# Mutating a nanobody against a GATA-type domain protein

The target is a GATA-type domain-containing protein from Cystobacterineae.

Target sequence: MPIDAYDDDDVREKDRSGRGPTDFDCPSCNANNPTESPLKDRDEVLCNYCGSHYQVRMSDEGRVKFREL

Starting nanobody, numbered sequentially along the chain: QVQLVESGGGLVQPGGSLRLSCAASGSDIAYSNNGWYRQAPGKQRELVAHINIYGILYYADSVKGRFTISRDNAKNTVYLQMNSLKPEDTAVYYCNERRRDYDDDDDYGGVYYYSWGQGTQVTVSS

Predicted structure:
């Protein structure tokens, strides 16, 4: 485990990533889509039902944004 | 802004049943997607059951035929009926709400506001 010592630069990524769910709801068709691993900020996801493609943006405020690609 | 309060967890013998409740305030569950997730020690949080605004259901393979998600819009409450419980169902169960946020920036195809409850412990032991 990298730590918050100055040699362990991963602390920012861990804090930023947080613990995401292992699924998403498509903002176009509202279908639930399981994912292989917890969602992370800047992940690219594809809705298996309507084919829409998004980049996920996550924030500390509980918002999950889907930028259409 | 949204509060989700889970209840109904506890200790039960294998083969038993529990009904979890997730009472929501600050939102109307009729306009949200809702789910139940669980996390056992040392494991990732996993989706157990999900219901979207259209009433379309999803269940993890490990709980199909044993668990039922439902909601009562008049009580603003989501339920998880858990039957035929097994020791491997032991976990903290969380409810989750996902609401579309139409007030966000113009460049996104969609924004959801995720809210989580604090969790309720379910323990299945012989």
């Amino acid at each position: 485990m990298p730590i918050d010592a100055y040699d362990d630069d991963d602390v920012r990524e861990k804090d930023r990533s947080g613990r995401g769910p292992t699924d998403f709801d498509c903002p176009s068709c509202n279908a639930n889509n399981p994912t292989e691993s917890p969602l992370k900020d800047r992940d690219e996801v594809l809705c298996n039902y309507c084919g829409s493609h998004y980049q996920v943006r996550m924030s500390d405020e509980g918002r999950v944004k889907f930028r259409e690609l | 802004q949204v509060q989700l309060v889970e209840s109904g967890g506890g200790l039960v013998q294998p083969g038993g049943s529990l009904r979890l409740s997730c009472a929501a305030s600050g939102s109307d569950i009729a306009y949200s997607n809702n789910g139940w997730y669980r996390q056992a020690p040392g494991k990732q949080r996993e989706l157990v059951a999900h219901i979207n605004i259209y009433g379309i259901l999803y269940y993890a393979d490990s709980v199909k035929g044993r668990f039922t998600i439902s909601r009562d819009n008049a009580k603003n409450t989501v339920y998880l009926q858990m039957n035929s419980l097994k020791p491997e169902d032991t976990a903290v169960y969380y409810c989750n709400e996902r609401r579309r946020d139409y007030d966000d920036d113009d460049d996104y195809g969609g924004v959801y506001y995720y809210s989580w409850g604090q969790g309720t412990q379910v323990t299945v032991s012989s």

Every structure and every effect on binding described here comes from computational prediction, and none has been measured.

## Variant 1: D104R and Y112F

Both mutations fall in the nanobody's CDR3. D104 forms salt bridges to target R63 and K65. Y112 lies against target D25, P27 and F66, and hydrogen-bonds to N30 and the C26 backbone.

The variant is predicted to bind far better and becomes the incumbent. R104 makes no lasting contact, while F112 gives up the side-chain hydrogen bonds but keeps the packing and a main-chain bond to target V64. The ring seems to matter more than its hydroxyl, though lost contacts hardly explain a gain, and neither mutation can be credited alone.

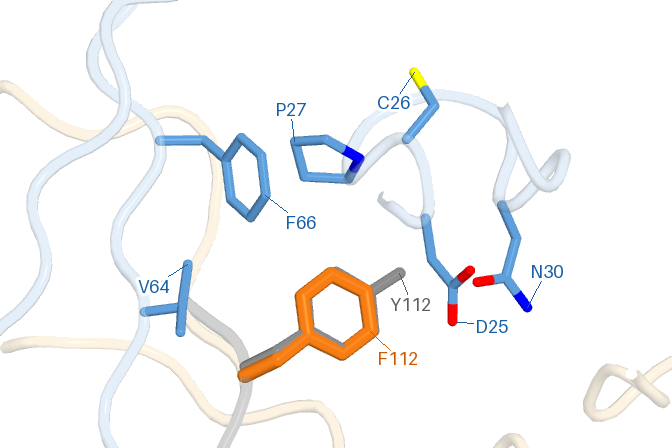
Y112F among target D25, C26, P27, N30, V64 and F66, with the old side chain gray, the new one orange and the target blue. Dashes in these pictures mark polar contacts in a single prediction; the text counts only contacts that most of the models share.

## Variant 2: Y108Q and Y114L

In CDR3, Y108 rests against target R57, K65, F66 and R67. Y114 covers target P21 and V64, and its backbone pairs with G62.

Predicted binding is far worse, with no reliable placement of the nanobody. Both replacements remove a broad aromatic face, which probably covers these surfaces better than glutamine or leucine can. Either loss could be responsible.

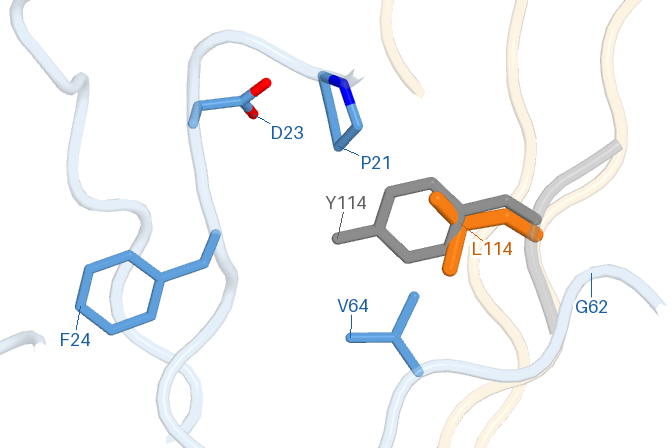
Y114L near target P21, D23, F24, G62 and V64.

## Variant 3: N33F and D103E

N33, in CDR1, sits against target D25 and hydrogen-bonds to it and to N30. D103, in CDR3, has no regular partner on the target.

This pair is predicted to bind far worse, and the complex has no dependable geometry. I suspect N33F, which puts a bulky ring incapable of those hydrogen bonds beside a carboxylate, but D103E cannot be excluded.

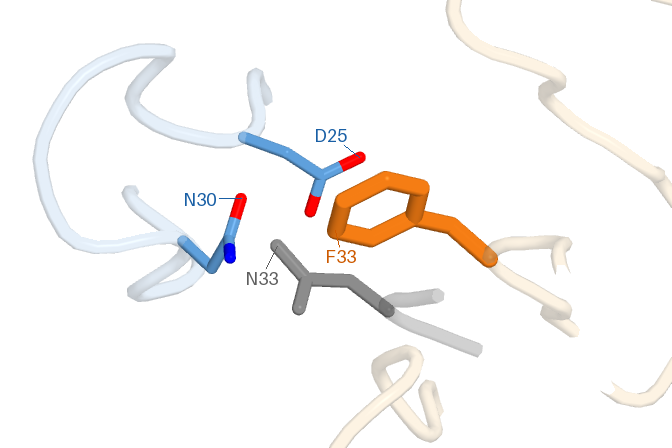
N33F beside target D25 and N30.

## Variant 4: N33Q

Here the CDR1 amide that bonds to target D25 and N30 is lengthened by one methylene.

The result is far worse predicted binding, without a trustworthy pose. Since glutamine offers the same functional group, the site probably depends on the exact reach of asparagine.

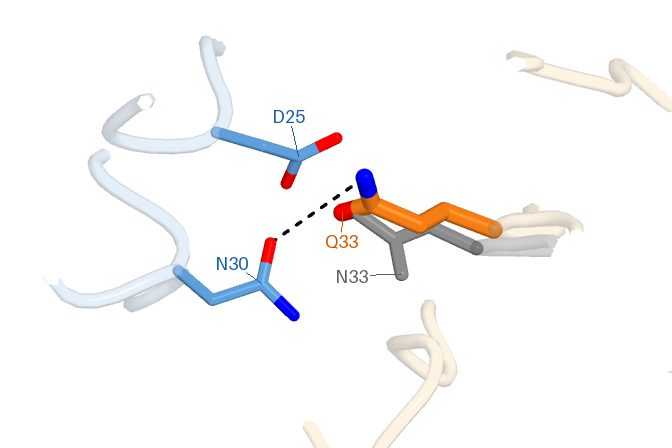
N33Q with target D25 and N30.

## Variant 5: N33G and Y54F

N33G removes the side chain that bonds to target D25 and N30. Y54F takes the hydroxyl off the nanobody's CDR2 tyrosine, which leans on target N30.

The variant is predicted to bind far worse, and its position on the target is uncertain. Y54F may contribute, but larger, longer and absent side chains at 33 have now all accompanied a steep drop, suggesting a need for a short polar group there.

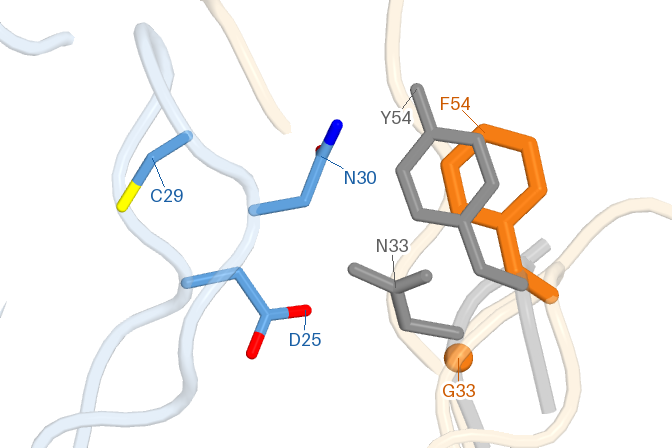
N33G and Y54F near target D25, C29 and N30.

## Variant 6: V111D and F112W

These CDR3 neighbors touch different surfaces: V111 lies along target R63 and K65, and F112 against D25, P27 and F66.

Binding is predicted to be far worse, and no credible arrangement emerges. Aspartate might seem suited to basic neighbors, but it favors an extended strand much less than valine does. The indole may also be too large for the space at 112.

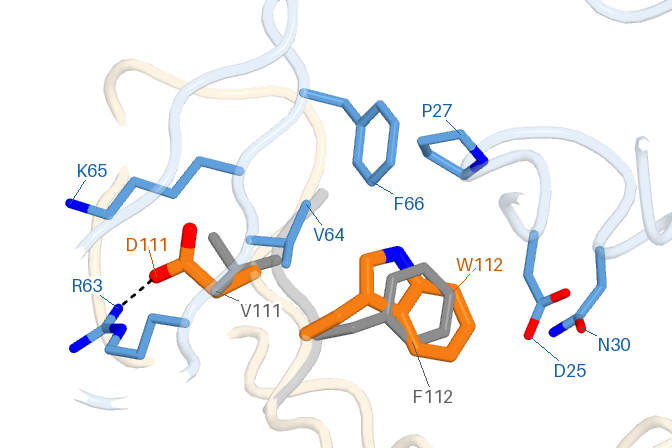
V111D and F112W among target D25, P27, N30, R63, V64, K65 and F66.

## Variant 7: R98K and D103I

The nanobody's R98, in CDR3, forms salt bridges to both D23 and D25 of the target. D103 makes no persistent contact.

The variant is predicted to bind worse. K98 keeps the bridge to D23 but merely rests against D25, and I103 stays clear of the target. A forked guanidinium probably spans the aspartates better than an amine can, although D103I could also affect the loop.

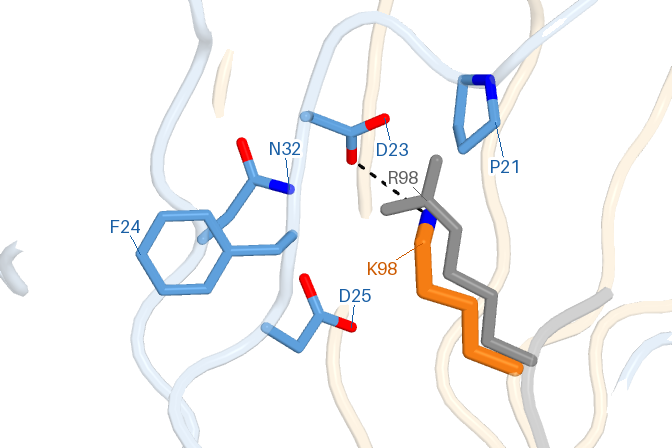
R98K near target P21, D23, F24, D25 and N32.

## Variant 8: R100I

R100, in CDR3, lies against target P27 and donates a hydrogen bond to its backbone.

With isoleucine, the nanobody is predicted to bind far worse and cannot be placed with confidence. The lost bond may matter, or the branched side chain may disturb the loop; this variant cannot distinguish the two.

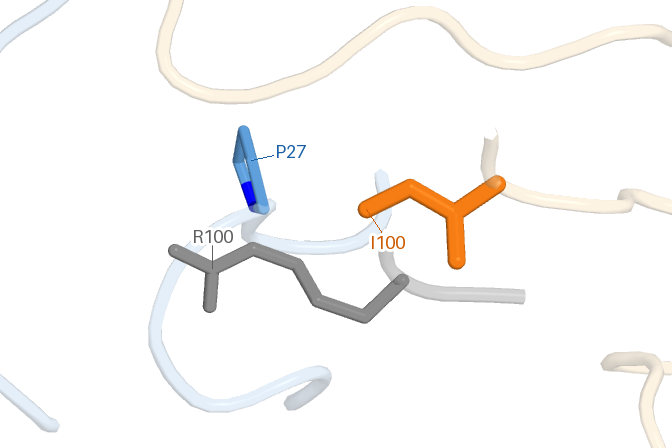
R100I beside target P27.

## Variant 9: R100P and G109Q

Proline replaces the CDR3 arginine that contacts target P27. Further along the loop, glutamine replaces G109, which touches the target through a main-chain bond to F66.

Predicted binding is about the same, and the incumbent stays. P100 has no stable contact, and the nanobody's F112 loses touch with target D25. Q109 keeps the bond to F66, reaches R67 and E68, and hydrogen-bonds to the E68 backbone. These additions may offset a loss at 100, or proline may suit the loop better than isoleucine. Either way, R100 appears dispensable in some contexts.

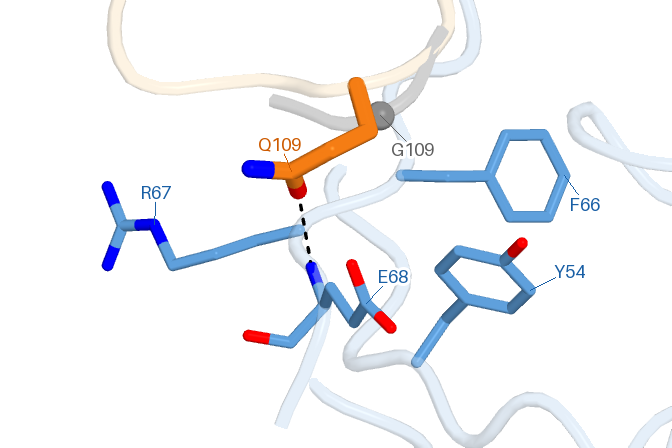
G109Q near target Y54, F66, R67 and E68.

## Variant 10: R98N and Y113H

R98N removes the CDR3 charge that engages target D23 and D25. Y113H shrinks the ring that lies against target R63.

Together they give far worse predicted binding and an unresolved pose. A short, neutral asparagine cannot supply either salt bridge, which is the likelier cause, though the histidine's share is unknown.

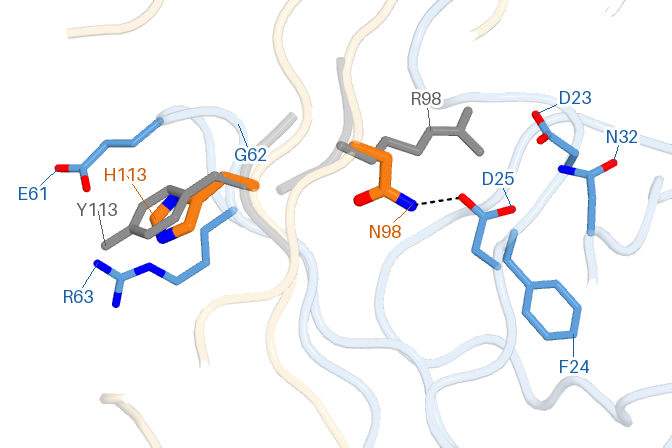
R98N and Y113H with target D23, F24, D25, N32, E61, G62 and R63.

## Variant 11: G110N and V111W

In CDR3, G110 pairs its backbone with target F66, and V111 lies along R63 and K65.

The nanobody is predicted to bind far worse, even though both new side chains add contacts: N110 with target P27, and W111 with V64. Nearby, the nanobody's Y108 loses its packing with target R57 and F66, and G109 its main-chain bond to F66. The added bulk appears to push the preceding stretch of CDR3 out of position.

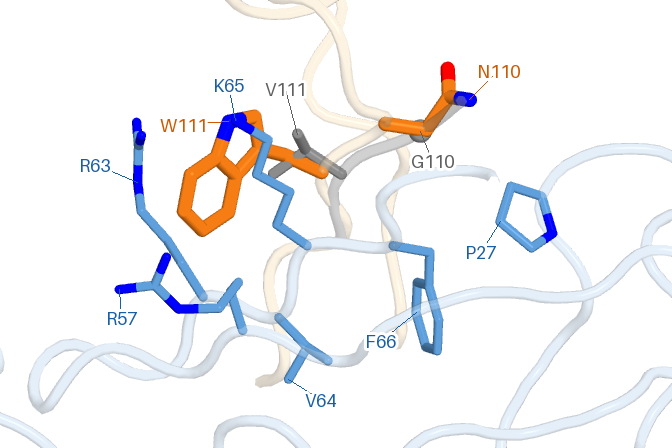
G110N and V111W among target P27, R57, R63, V64, K65 and F66.

## Variant 12: G110E and F112L

G110E adds a charged side chain where CDR3 bonds to the backbone of target F66. F112L removes the ring that touches target D25, P27 and F66.

This variant is also predicted to bind far worse, with no convincing docking geometry. Position 110 may have little room for a side chain, and leucine may fill the site at 112 poorly. The two effects cannot be separated.

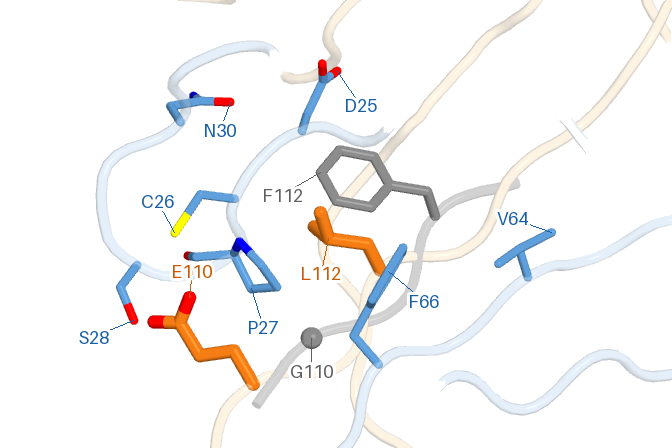
G110E and F112L near target D25, C26, P27, S28, N30, V64 and F66.

## Variant 13: V111L and Y113F

These are conservative CDR3 mutations at V111, which touches target R63 and K65, and Y113, which touches R63.

They are predicted to bind worse. Both replacements keep the same partners, so the contacts offer no explanation. Possibly valine's β-branching supports the strand, or R63 prefers a polar neighbor.

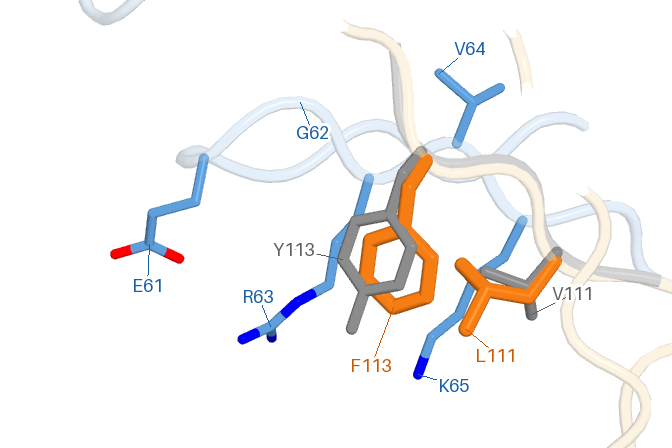
V111L and Y113F along target E61, G62, R63, V64 and K65.

## Variant 14: D28N and D105Y

Two nanobody aspartates change, D28 in CDR1 and D105 in CDR3. Neither consistently touches the target in the incumbent.

The prediction is for worse binding. The new residues make no lasting contacts either, so the cause is unclear, though loop shape or overall charge could be involved.

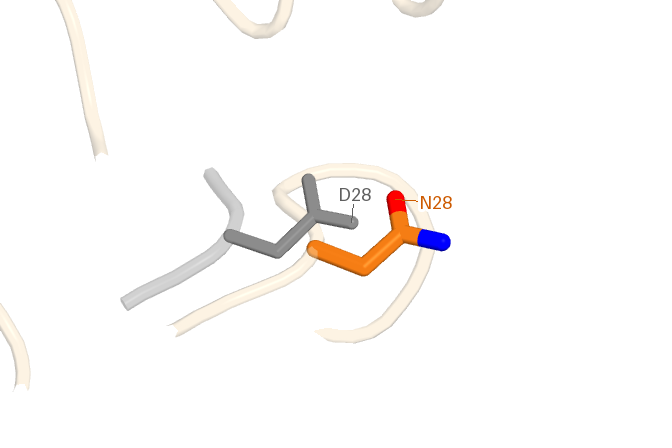
D28N, with no target residue close enough to be drawn.

## Variant 15: Y54L and G109V

Y54L replaces the nanobody's CDR2 ring that rests on target N30. G109V adds a side chain at the CDR3 position whose backbone bonds to target F66.

The variant is predicted to bind better, and both mutations enter the incumbent. L54 only grazes N30, and the nanobody's F112 no longer touches target D25. V109 keeps the main-chain bond and nestles against target P27, Y54, F66 and E68. Filling this largely nonpolar patch is the likely benefit, and Q109 also found room at this position, but no variant isolates G109V.

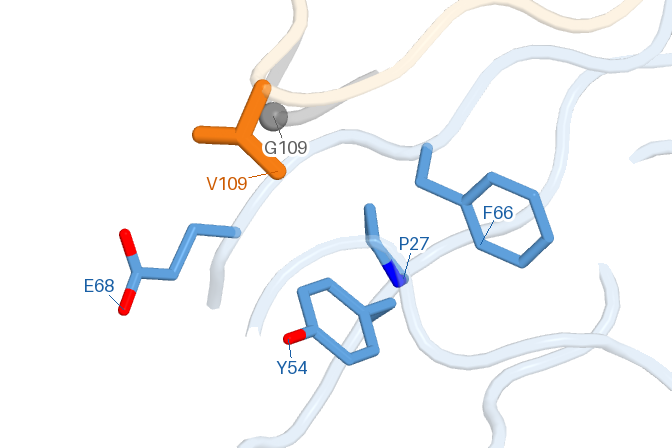
G109V against the target's P27, Y54, F66 and E68.

## Variant 16: Y113D

In the current incumbent, CDR3 residue Y113 both lies against target R63 and hydrogen-bonds to it.

Aspartate is predicted to bind better, making this the new incumbent. D113 forms a salt bridge with R63, and as the only mutation it earns the credit. Charge pairing probably serves this arginine better than the neutral rings tried here.

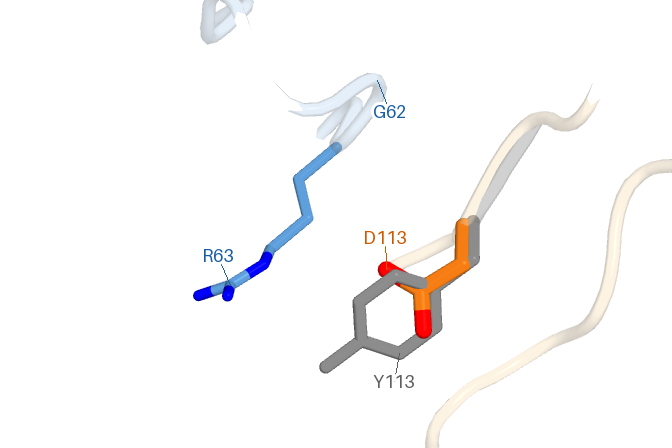
Y113D beside target G62 and R63.

## Variant 17: R98V and R104D

R98V removes the CDR3 salt bridges to target D23 and D25. R104D restores the starting aspartate at a position that now has no regular target contact.

Predicted binding is far worse, so the incumbent stands. V98 just brushes D25, and the nanobody's N52 loses its hydrogen bond to the backbone of target N30. D104 does not recover its original salt bridges. The reversion may contribute, but every variant replacing R98 has fared worse, which points to the arginine.

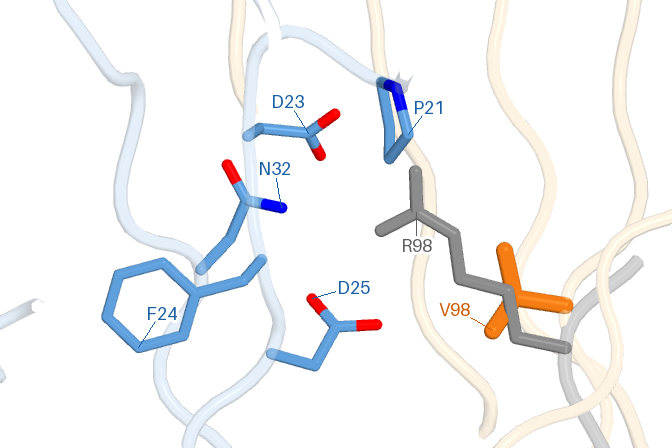
R98V near target P21, D23, F24, D25 and N32.

## The resulting design

The best design is variant 16, which carries Y54L, D104R, G109V, Y112F and Y113D. It is predicted to bind far better than the starting nanobody, with moderate confidence in the modelled interface.

Final sequence: QVQLVESGGGLVQPGGSLRLSCAASGSDIAYSNNGWYRQAPGKQRELVAHINILGILYYADSVKGRFTISRDNAKNTVYLQMNSLKPEDTAVYYCNERRRDYDRDDDYVGVFDYSWGQGTQVTVSS

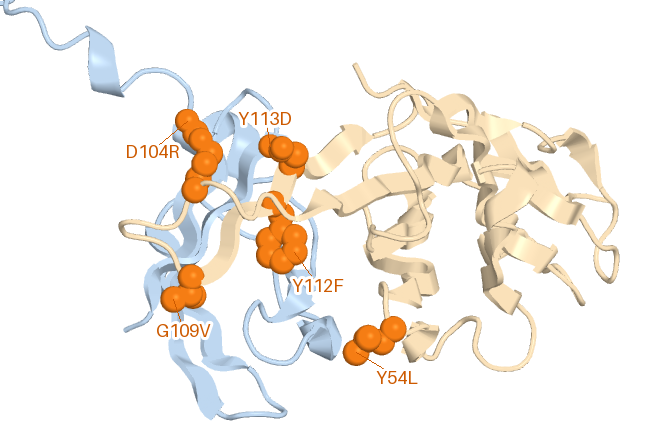
The whole final complex, with the target pale blue, the nanobody pale orange and the side chains that differ from the start as orange spheres.

## What this target wants from a binder

The predictions favor a CDR3 that runs as a strand along target G62, V64 and F66, held by main-chain bonds from nanobody positions 114, 112, 110 and 109. The preferred side chains there are a compact hydrophobe at 109, glycine at 110, valine at 111, phenylalanine at 112 and an aspartate at 113 to meet target R63, flanked by tyrosines at 108 and 114. Only the aspartate was tested alone, so the others are less certain.

At target D23 and D25, the predictions favor the nanobody's R98 spanning both carboxylates and N33 bonding to D25. Its Y37 and H50 also hydrogen-bond to these aspartates, but were never varied.

The predictions argue against resizing N33, replacing R98, crowding positions 110 to 112, or putting isoleucine at 100. Extra contacts are no guarantee of better predicted binding, especially when they come at the expense of the strand pairing, and even residues away from the target may not be free to change.